Designing a minibinder against LysW

The target is the lysine biosynthesis protein LysW from Myxococcia.

Target sequence: MVLDQHGTGDEEKKPKDIVFDEFDCPLCNANNPYGDGFKVGEEIRCYYCGAEFKVQVNDSGKLKLREL

Starting binder sequence: SRVRAVIEALARRQGGLSRRELKGLEMFYYAYQNYKAALRASGEEREPALRGYRIFLRDLSPRQRVVAAEAIRRLDQ

Predicted starting complex, target first:
């Protein structure tokens, strides 16, 4: 080993790779378990009110649901 | 997962379904499971869960209904 390899890539988890297994509906507040999981770019539907959402995440990996 | 695997296998036996149709069936099955769980619990969640389940059931296509009925028989045992 002659020189150090200074890598800056400690980010092994990207927001698109985070898998969620539940969500709270932003319209009716009901908790929705989803055992197969979902991630950014998918569309999901509240089991109680039937509203549909696009799955998004912010830079910190927090779930954000956009009503469709 | 077992739910996804069973639904995919049953759909192939029916001549195949689109990815959107398969996802809809997966979500339907979890709505069904949620309704069953609400029936076992004492509480105020029964009626909202039933209403939600009925929405998902209403929205199934005829091809999806065939697969959904068999998926319930296979997975609910």
């Amino acid at each position: 080993m002659v020189l150090d390899q200074h890598g800056t890539g400690d980010e092994e988890k990207k927001p698109k790779d985070i898998v969620f297994d539940e969500f709270d509906c932003p319209l009716c507040n009901a908790n929705n378990p989803y055992g197969d999981g979902f991630k950014v770019g998918e569309e999901i539907r509240c089991y109680y009110c039937g509203a549909e959402f696009k799955v998004q995440v912010n830079d910190s990996g927090k779930l954000k649901l956009r009503e469709l | 997962s077992r739910v996804r695997a069973v639904i995919e296998a049953l759909a192939r036996r029916q001549g195949g379904l689109s990815r959107r149709e398969l996802k809809g069936l997966e979500m339907f099955y979890y709505a069904y499971q949620n309704y069953k769980a609400a029936l076992r619990a004492s509480g105020e969640e029964r009626e909202p869960a039933l209403r939600g389940y009925r929405i998902f059931l209403r929205d199934l296509s005829p091809r999806q209904r065939v697969v959904a009925a068999e998926a319930i028989r296979r997975l609910d045992q």

All structures and binding effects described here are computed predictions, and experiments might show something different.

1. The first variant carries Asn34→Arg in helix 2 of the binder, where the asparagine hydrogen-bonds to target Tyr48 and rests against it. If this mutation is applied, binding is predicted to go down. The variant has no reliably modelled position on the target, so its contacts are unknown. A long, charged side chain may be a poor partner for the aromatic surface here. The starting sequence remains the working design.

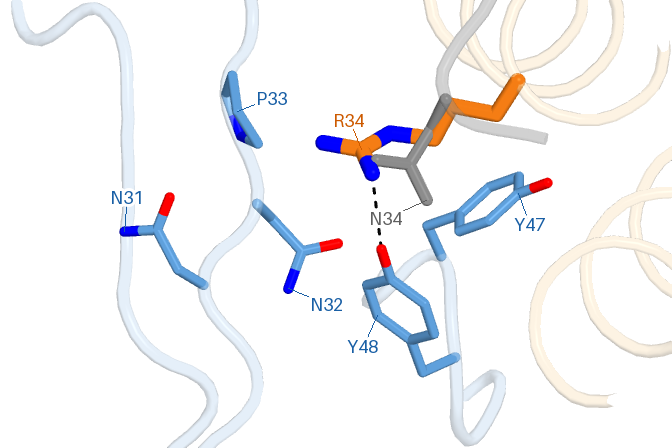
Binder mutation Asn34→Arg near target Pro33, Tyr47 and Tyr48, with the old side chain in gray, the new one in orange and target residues in blue. Here and below, any dashes link polar atoms that lie close in one sampled model; the text counts only contacts that most of the models share.

2. Leu10→Ala/Pro48→Met changes helices 1 and 3. Binder Leu10 has no consistent contact with the target, while binder Pro48 lies against target Tyr48. The binder with both mutations is predicted to be comparable to the working design. The methionine meets the same tyrosine, and the alanine makes no lasting contact, which suggests that the interface is little changed. Neither mutation is kept.

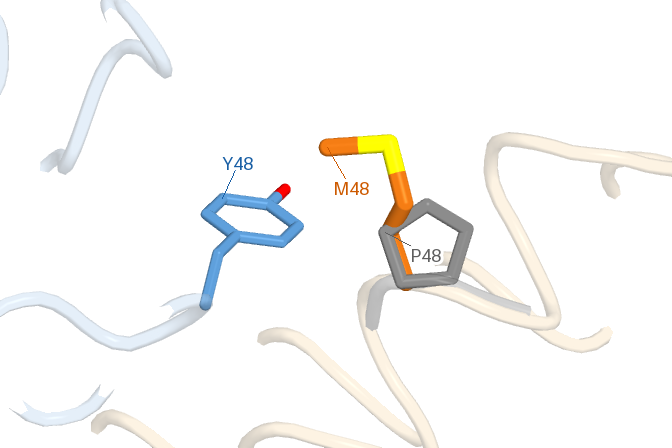
Binder mutation Pro48→Met beside target Tyr48.

3. Glu26→Thr/Met27→Asp alters neighboring residues in helix 2. Binder Glu26 hydrogen-bonds to target Tyr34 and touches both it and Asp36, placing like charges close together. Binder Met27 lies across target Tyr34, Ile44, Arg45 and Tyr47. Adding the pair is expected to make binding tighter, and this variant becomes the working design. The threonine has no regular partner, and the aspartate takes over hydrogen bonding to target Tyr34. Binder Lys23 and Tyr30 lose contact with that tyrosine, and the lysine trades its salt bridge with target Glu42 for a hydrogen bond to the backbone of target Glu43. Relief of repulsion near target Asp36 may outweigh the lost packing, although the effects of the two mutations cannot be separated.

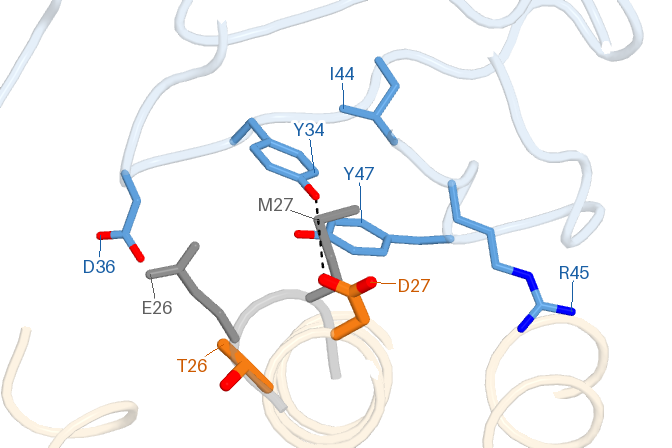
Binder mutations Glu26→Thr/Met27→Asp with target Tyr34, Asp36, Ile44, Arg45 and Tyr47.

4. Phe56→Tyr adds a hydroxyl to a ring in binder helix 3 that sits against target Arg45, Cys46 and Tyr47. For predicted binding, the mutation is strongly detrimental, and it is discarded. No dependable arrangement of the complex emerges. The ring probably occupies a snug site, where a hydroxyl would either clash or be buried without a hydrogen-bonding partner.

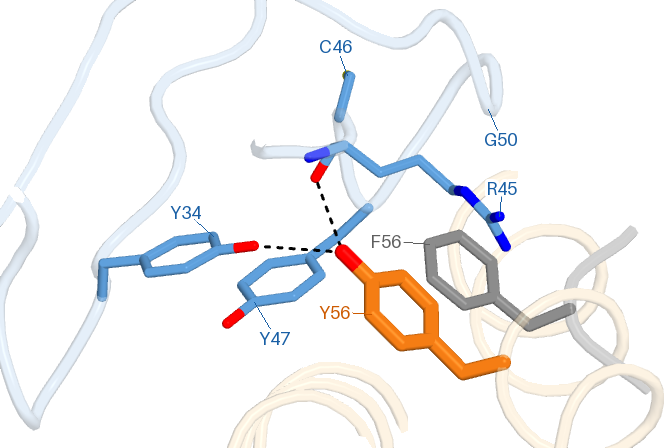
Binder mutation Phe56→Tyr among target Arg45, Cys46, Tyr47 and Gly50.

5. Arg19→Glu/Tyr32→Arg replaces two residues of binder helix 2, neither in regular contact with the target. If both mutations are made, predicted binding falls sharply, so the working design stands. The binder's placement becomes uncertain, and direct contacts do not explain the loss. An effect on the binder's fold or charge distribution is possible, from either mutation or both.

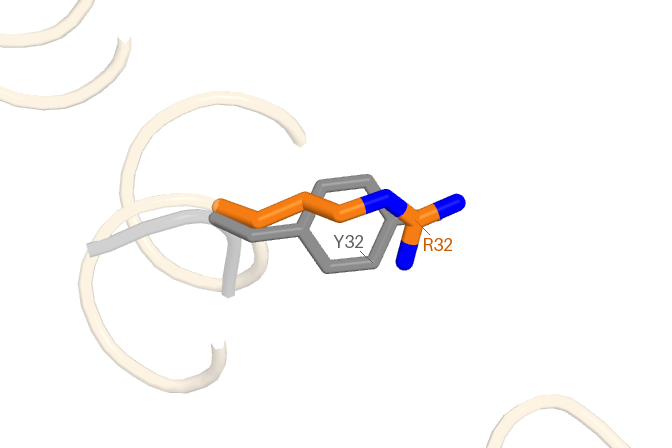
Binder mutation Tyr32→Arg, overlaid on the working design's pose, with no target residue near enough to draw.

6. Asp27→Gln puts a longer, neutral amide in place of the binder aspartate that hydrogen-bonds to target Tyr34. This variant is modelled as a weaker binder than the working design and is set aside. It has no well-defined bound position. Glutamine can also form hydrogen bonds, so its geometry may be less suitable here, but the contacts do not establish a cause.

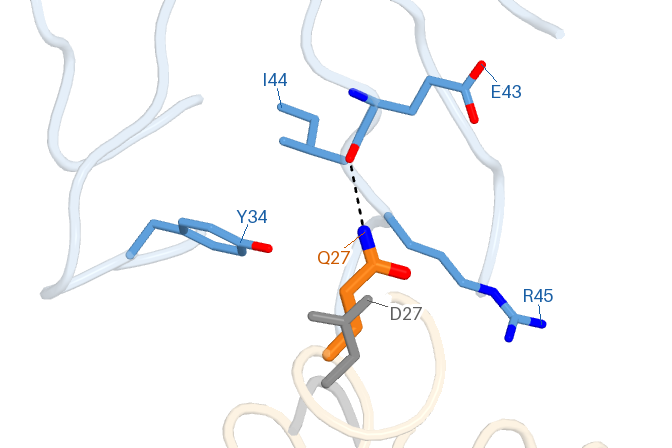
Binder mutation Asp27→Gln near target Tyr34, Glu43, Ile44 and Arg45.

7. Tyr30→Arg/Asn34→Trp changes the face of helix 2 that meets the target. Both original residues touch target Tyr47, and the asparagine also contacts and hydrogen-bonds to target Tyr48. Adding these mutations is expected to make binding much weaker, and neither is retained. The complex cannot be modelled with confidence. Losing an aromatic partner for target Tyr47 could be responsible, as could crowding by the bulky tryptophan.

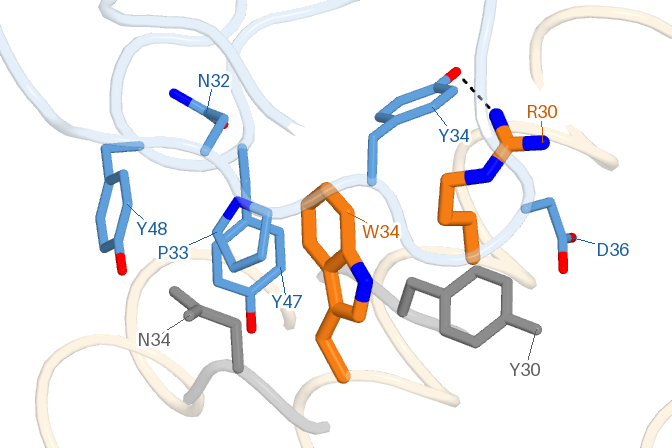
Binder mutations Tyr30→Arg/Asn34→Trp with target Pro33, Asp36, Tyr47 and Tyr48.

8. Tyr53→Ser/Asp59→Ala shortens two side chains in helix 3. Binder Tyr53 only grazes target Tyr47, whereas binder Asp59 forms a salt bridge with target Arg45. For computed binding, the combination is highly detrimental, and it is dropped. No clear binding mode is found. Alanine cannot keep the salt bridge, and removing the tyrosine ring might disturb the binder's own packing, so either change could contribute.

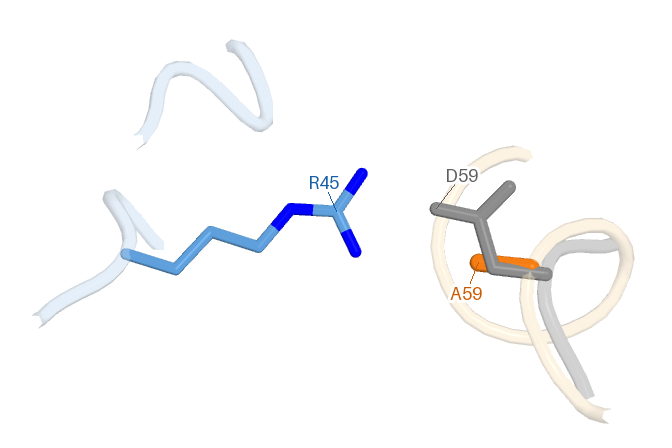
Binder mutation Asp59→Ala beside target Arg45, with the variant superimposed on the working design's pose.

9. Asp59→Asn changes only the binder's salt-bridge partner for target Arg45, keeping its approximate shape while removing its charge. If this mutation is introduced, binding is predicted to drop steeply, and the aspartate therefore stays. The variant cannot be placed reliably on the target. Because the two side chains are so similar in size, the result points to a need for negative charge at this position.

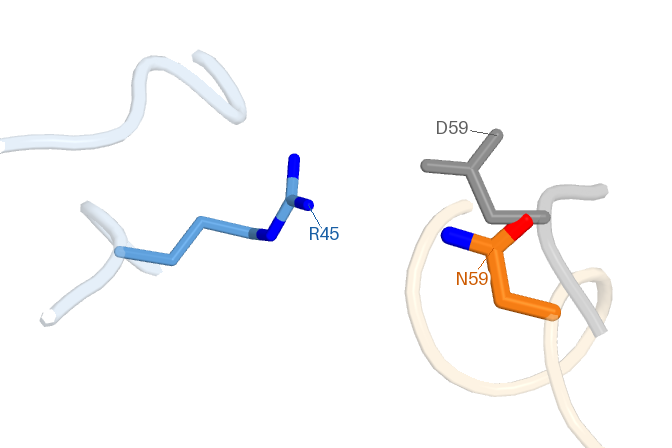
Binder mutation Asp59→Asn beside target Arg45.

10. Gly52→Ala adds a methyl group where binder helix 3 brushes target Tyr47 and Tyr48. The binder with alanine is predicted to be far weaker than the working design and is not carried forward. Its bound arrangement is unresolved. Alanine generally stabilizes a helix better than glycine does, but here the absence of a side chain probably lets the helix approach the target closely.

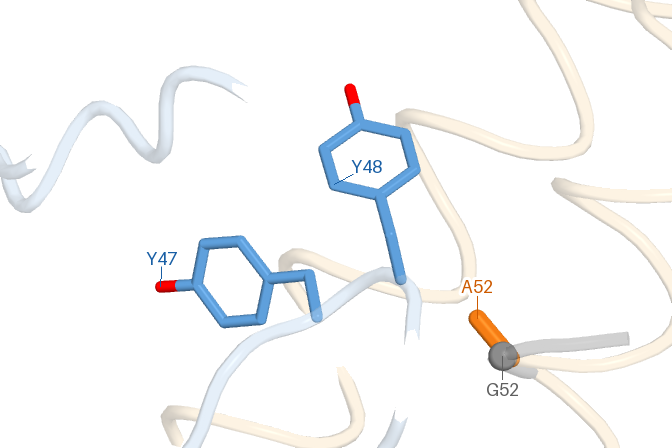
Binder mutation Gly52→Ala next to target Tyr47 and Tyr48.

11. Gly52→Ala/Ile55→Thr combines the same mutation, near target Tyr47 and Tyr48, with another one helical turn away. Binder Ile55 makes only glancing contact with target Arg45, Tyr48, Cys49 and Gly50. Adding the pair is expected to weaken binding greatly, and the working design is unchanged. Again there is no trustworthy model of the complex. The alanine alone could account for the loss; the threonine does not rescue it, and its own effect is unknown.

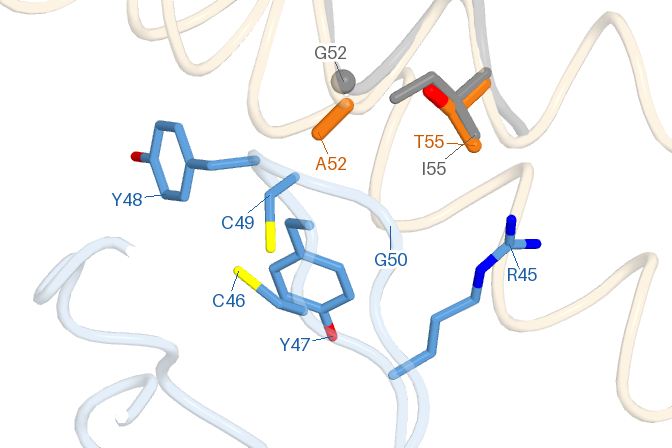
Binder mutations Gly52→Ala/Ile55→Thr, overlaid on the working design's pose, with target residues Arg45 through Gly50.

12. Asp59→Glu lengthens the binder's acidic partner for target Arg45 by a methylene group. For predicted binding, the mutation is beneficial, and it joins the working design. The salt bridge persists, binder Lys23 gains a salt bridge with target Glu52, and binder Phe56 now reaches target Gly50. Binder Asp27 loses its hydrogen bond to target Tyr34. The extra reach plausibly preserves the charge pair while letting the two proteins settle into a better fit.

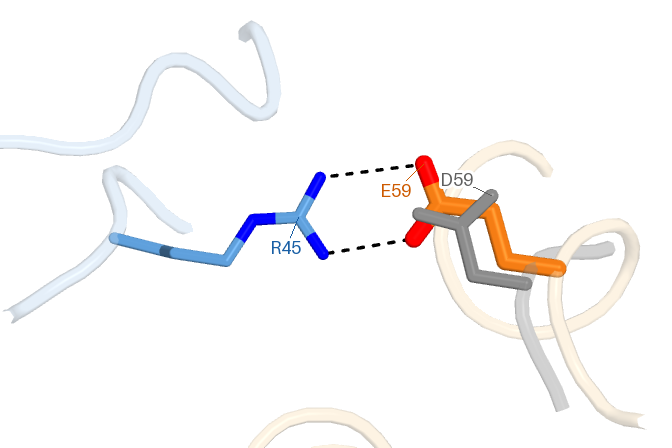
Binder mutation Asp59→Glu beside target Arg45.

13. Arg20→Leu swaps a charged side chain for a hydrophobic one at a position in binder helix 2 with no persistent target contact. If the swap is made, computed binding declines sharply, so the arginine is kept. The variant's position on the target is uncertain, and no lost contact explains the result. Longer-range attraction between the arginine and target Glu43 and Glu52 is one possibility.

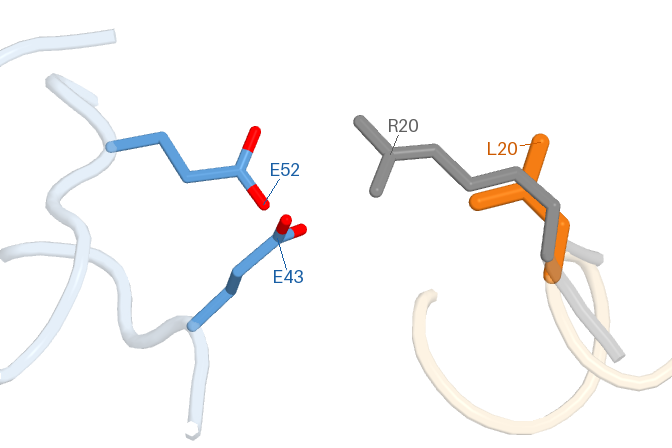
Binder mutation Arg20→Leu with target Glu43 and Glu52.

14. Asn34→Leu introduces a nonpolar side chain of similar size where the binder's asparagine touches target Tyr47 and Tyr48 and hydrogen-bonds to the latter. The binder with leucine is predicted to be far stronger than the working design and replaces it. The leucine gives up the hydrogen bond but nestles against target Pro33 as well as both tyrosines. Binder Gly52 gains a backbone-to-backbone hydrogen bond with target Tyr48, and binder Asp27 now touches target Tyr47. Meanwhile, binder Lys23 releases target Glu43 and Glu52, and binder Pro48 leaves target Tyr48. This patch of rings appears to suit a compact hydrophobic group better than either the amide or the arginine tried earlier.

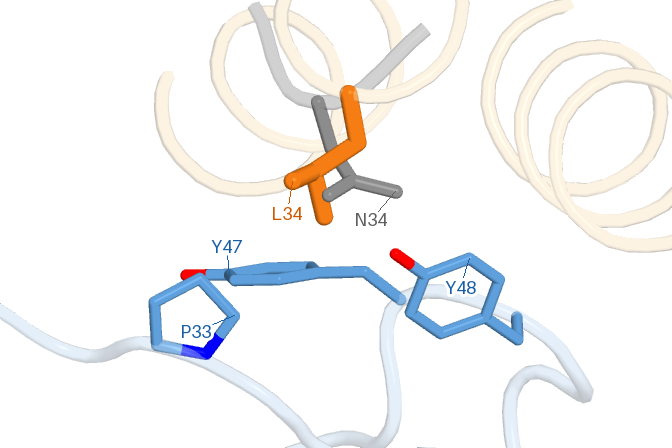
Binder mutation Asn34→Leu with target Pro33, Tyr47 and Tyr48.

15. Asp27→Tyr places an aromatic ring where the binder's aspartate rests against target Tyr47. Adding this mutation is expected to leave binding about the same, and it is not adopted. The tyrosine contacts target Arg45 as well as Tyr47. Its broader packing may simply offset whatever the aspartate contributes, which suggests that neither small size nor negative charge is essential here.

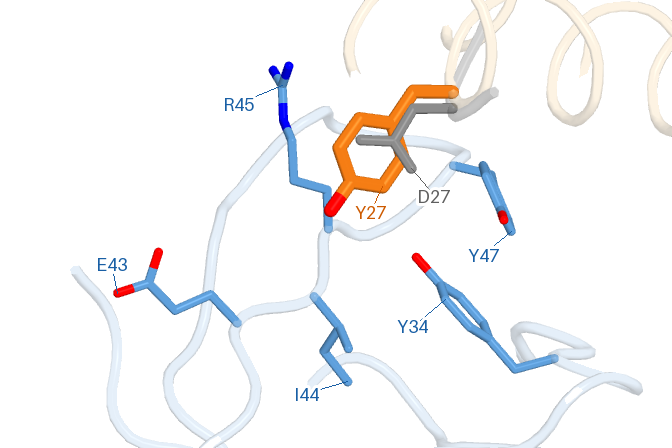
Binder mutation Asp27→Tyr near target Tyr34, Arg45 and Tyr47.

16. Tyr30→Glu/Ala31→Glu puts adjacent acids into binder helix 2. Both original residues lie against target Tyr47, and binder Tyr30 also hydrogen-bonds to target Asp36. For modelled binding, the pair is severely detrimental, and it is rejected. No convincing bound structure is obtained. Repulsion from target Asp36, loss of aromatic packing and burial of charge in the alanine's small space are all plausible causes.

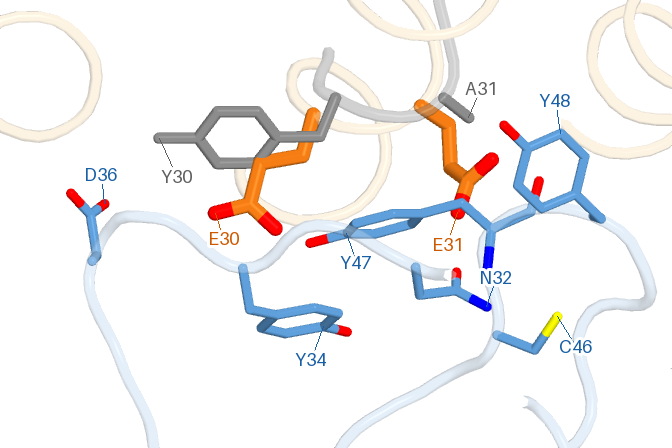
Binder mutations Tyr30→Glu/Ala31→Glu, superimposed on the working design's pose, near target Tyr34, Asp36, Tyr47 and Tyr48.

The best design overall is variant 14, which carries Glu26→Thr/Met27→Asp/Asn34→Leu/Asp59→Glu. It is predicted to bind far better than the starting design, and its interface is modelled with confidence.

Final binder sequence: SRVRAVIEALARRQGGLSRRELKGLTDFYYAYQLYKAALRASGEEREPALRGYRIFLRELSPRQRVVAAEAIRRLDQ

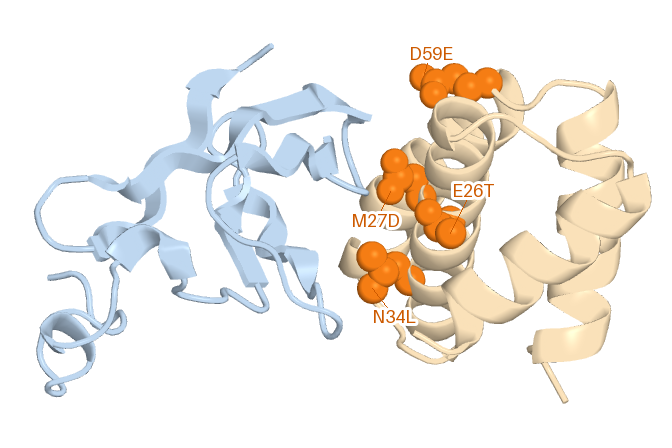
The final complex, with the target in pale blue, the binder in pale orange and the side chains that differ from the start as orange spheres.

The predictions favor a binder that covers target Tyr47 and Tyr48 with a close-fitting, largely nonpolar surface. On binder helix 2, this means a medium-sized hydrophobic residue at position 34, where leucine also reaches target Pro33. Binder Tyr30 and Ala31 lie against target Tyr47, while binder Ser1 and Tyr30 hydrogen-bond to target Asp36. Threonine at binder position 26 and aspartate at 27 are favored as a pair; tyrosine is also tolerated at 27, though glutamine fares worse in an earlier working design.

On binder helix 3, the predictions favor glycine at 52, whose backbone bonds to that of target Tyr48, and phenylalanine at 56, against target Arg45, Cys46, Tyr47 and Gly50. Binder position 59 calls for an acid to pair with target Arg45, preferably glutamate. Binder Ala49 and Ile55 extend the packing to target Tyr48 and Cys49, respectively.

The binder changes to avoid, on these predictions, are arginine at 34, even a methyl side chain at 52, a ring hydroxyl at 56 and loss of charge at 59. Charged replacements at 30 and 31 are also disfavored, though they are tested only in combinations. Residues outside the interface deserve care too, since replacing binder Arg20 alone, or Arg19 and Tyr32 together, carries a large predicted cost.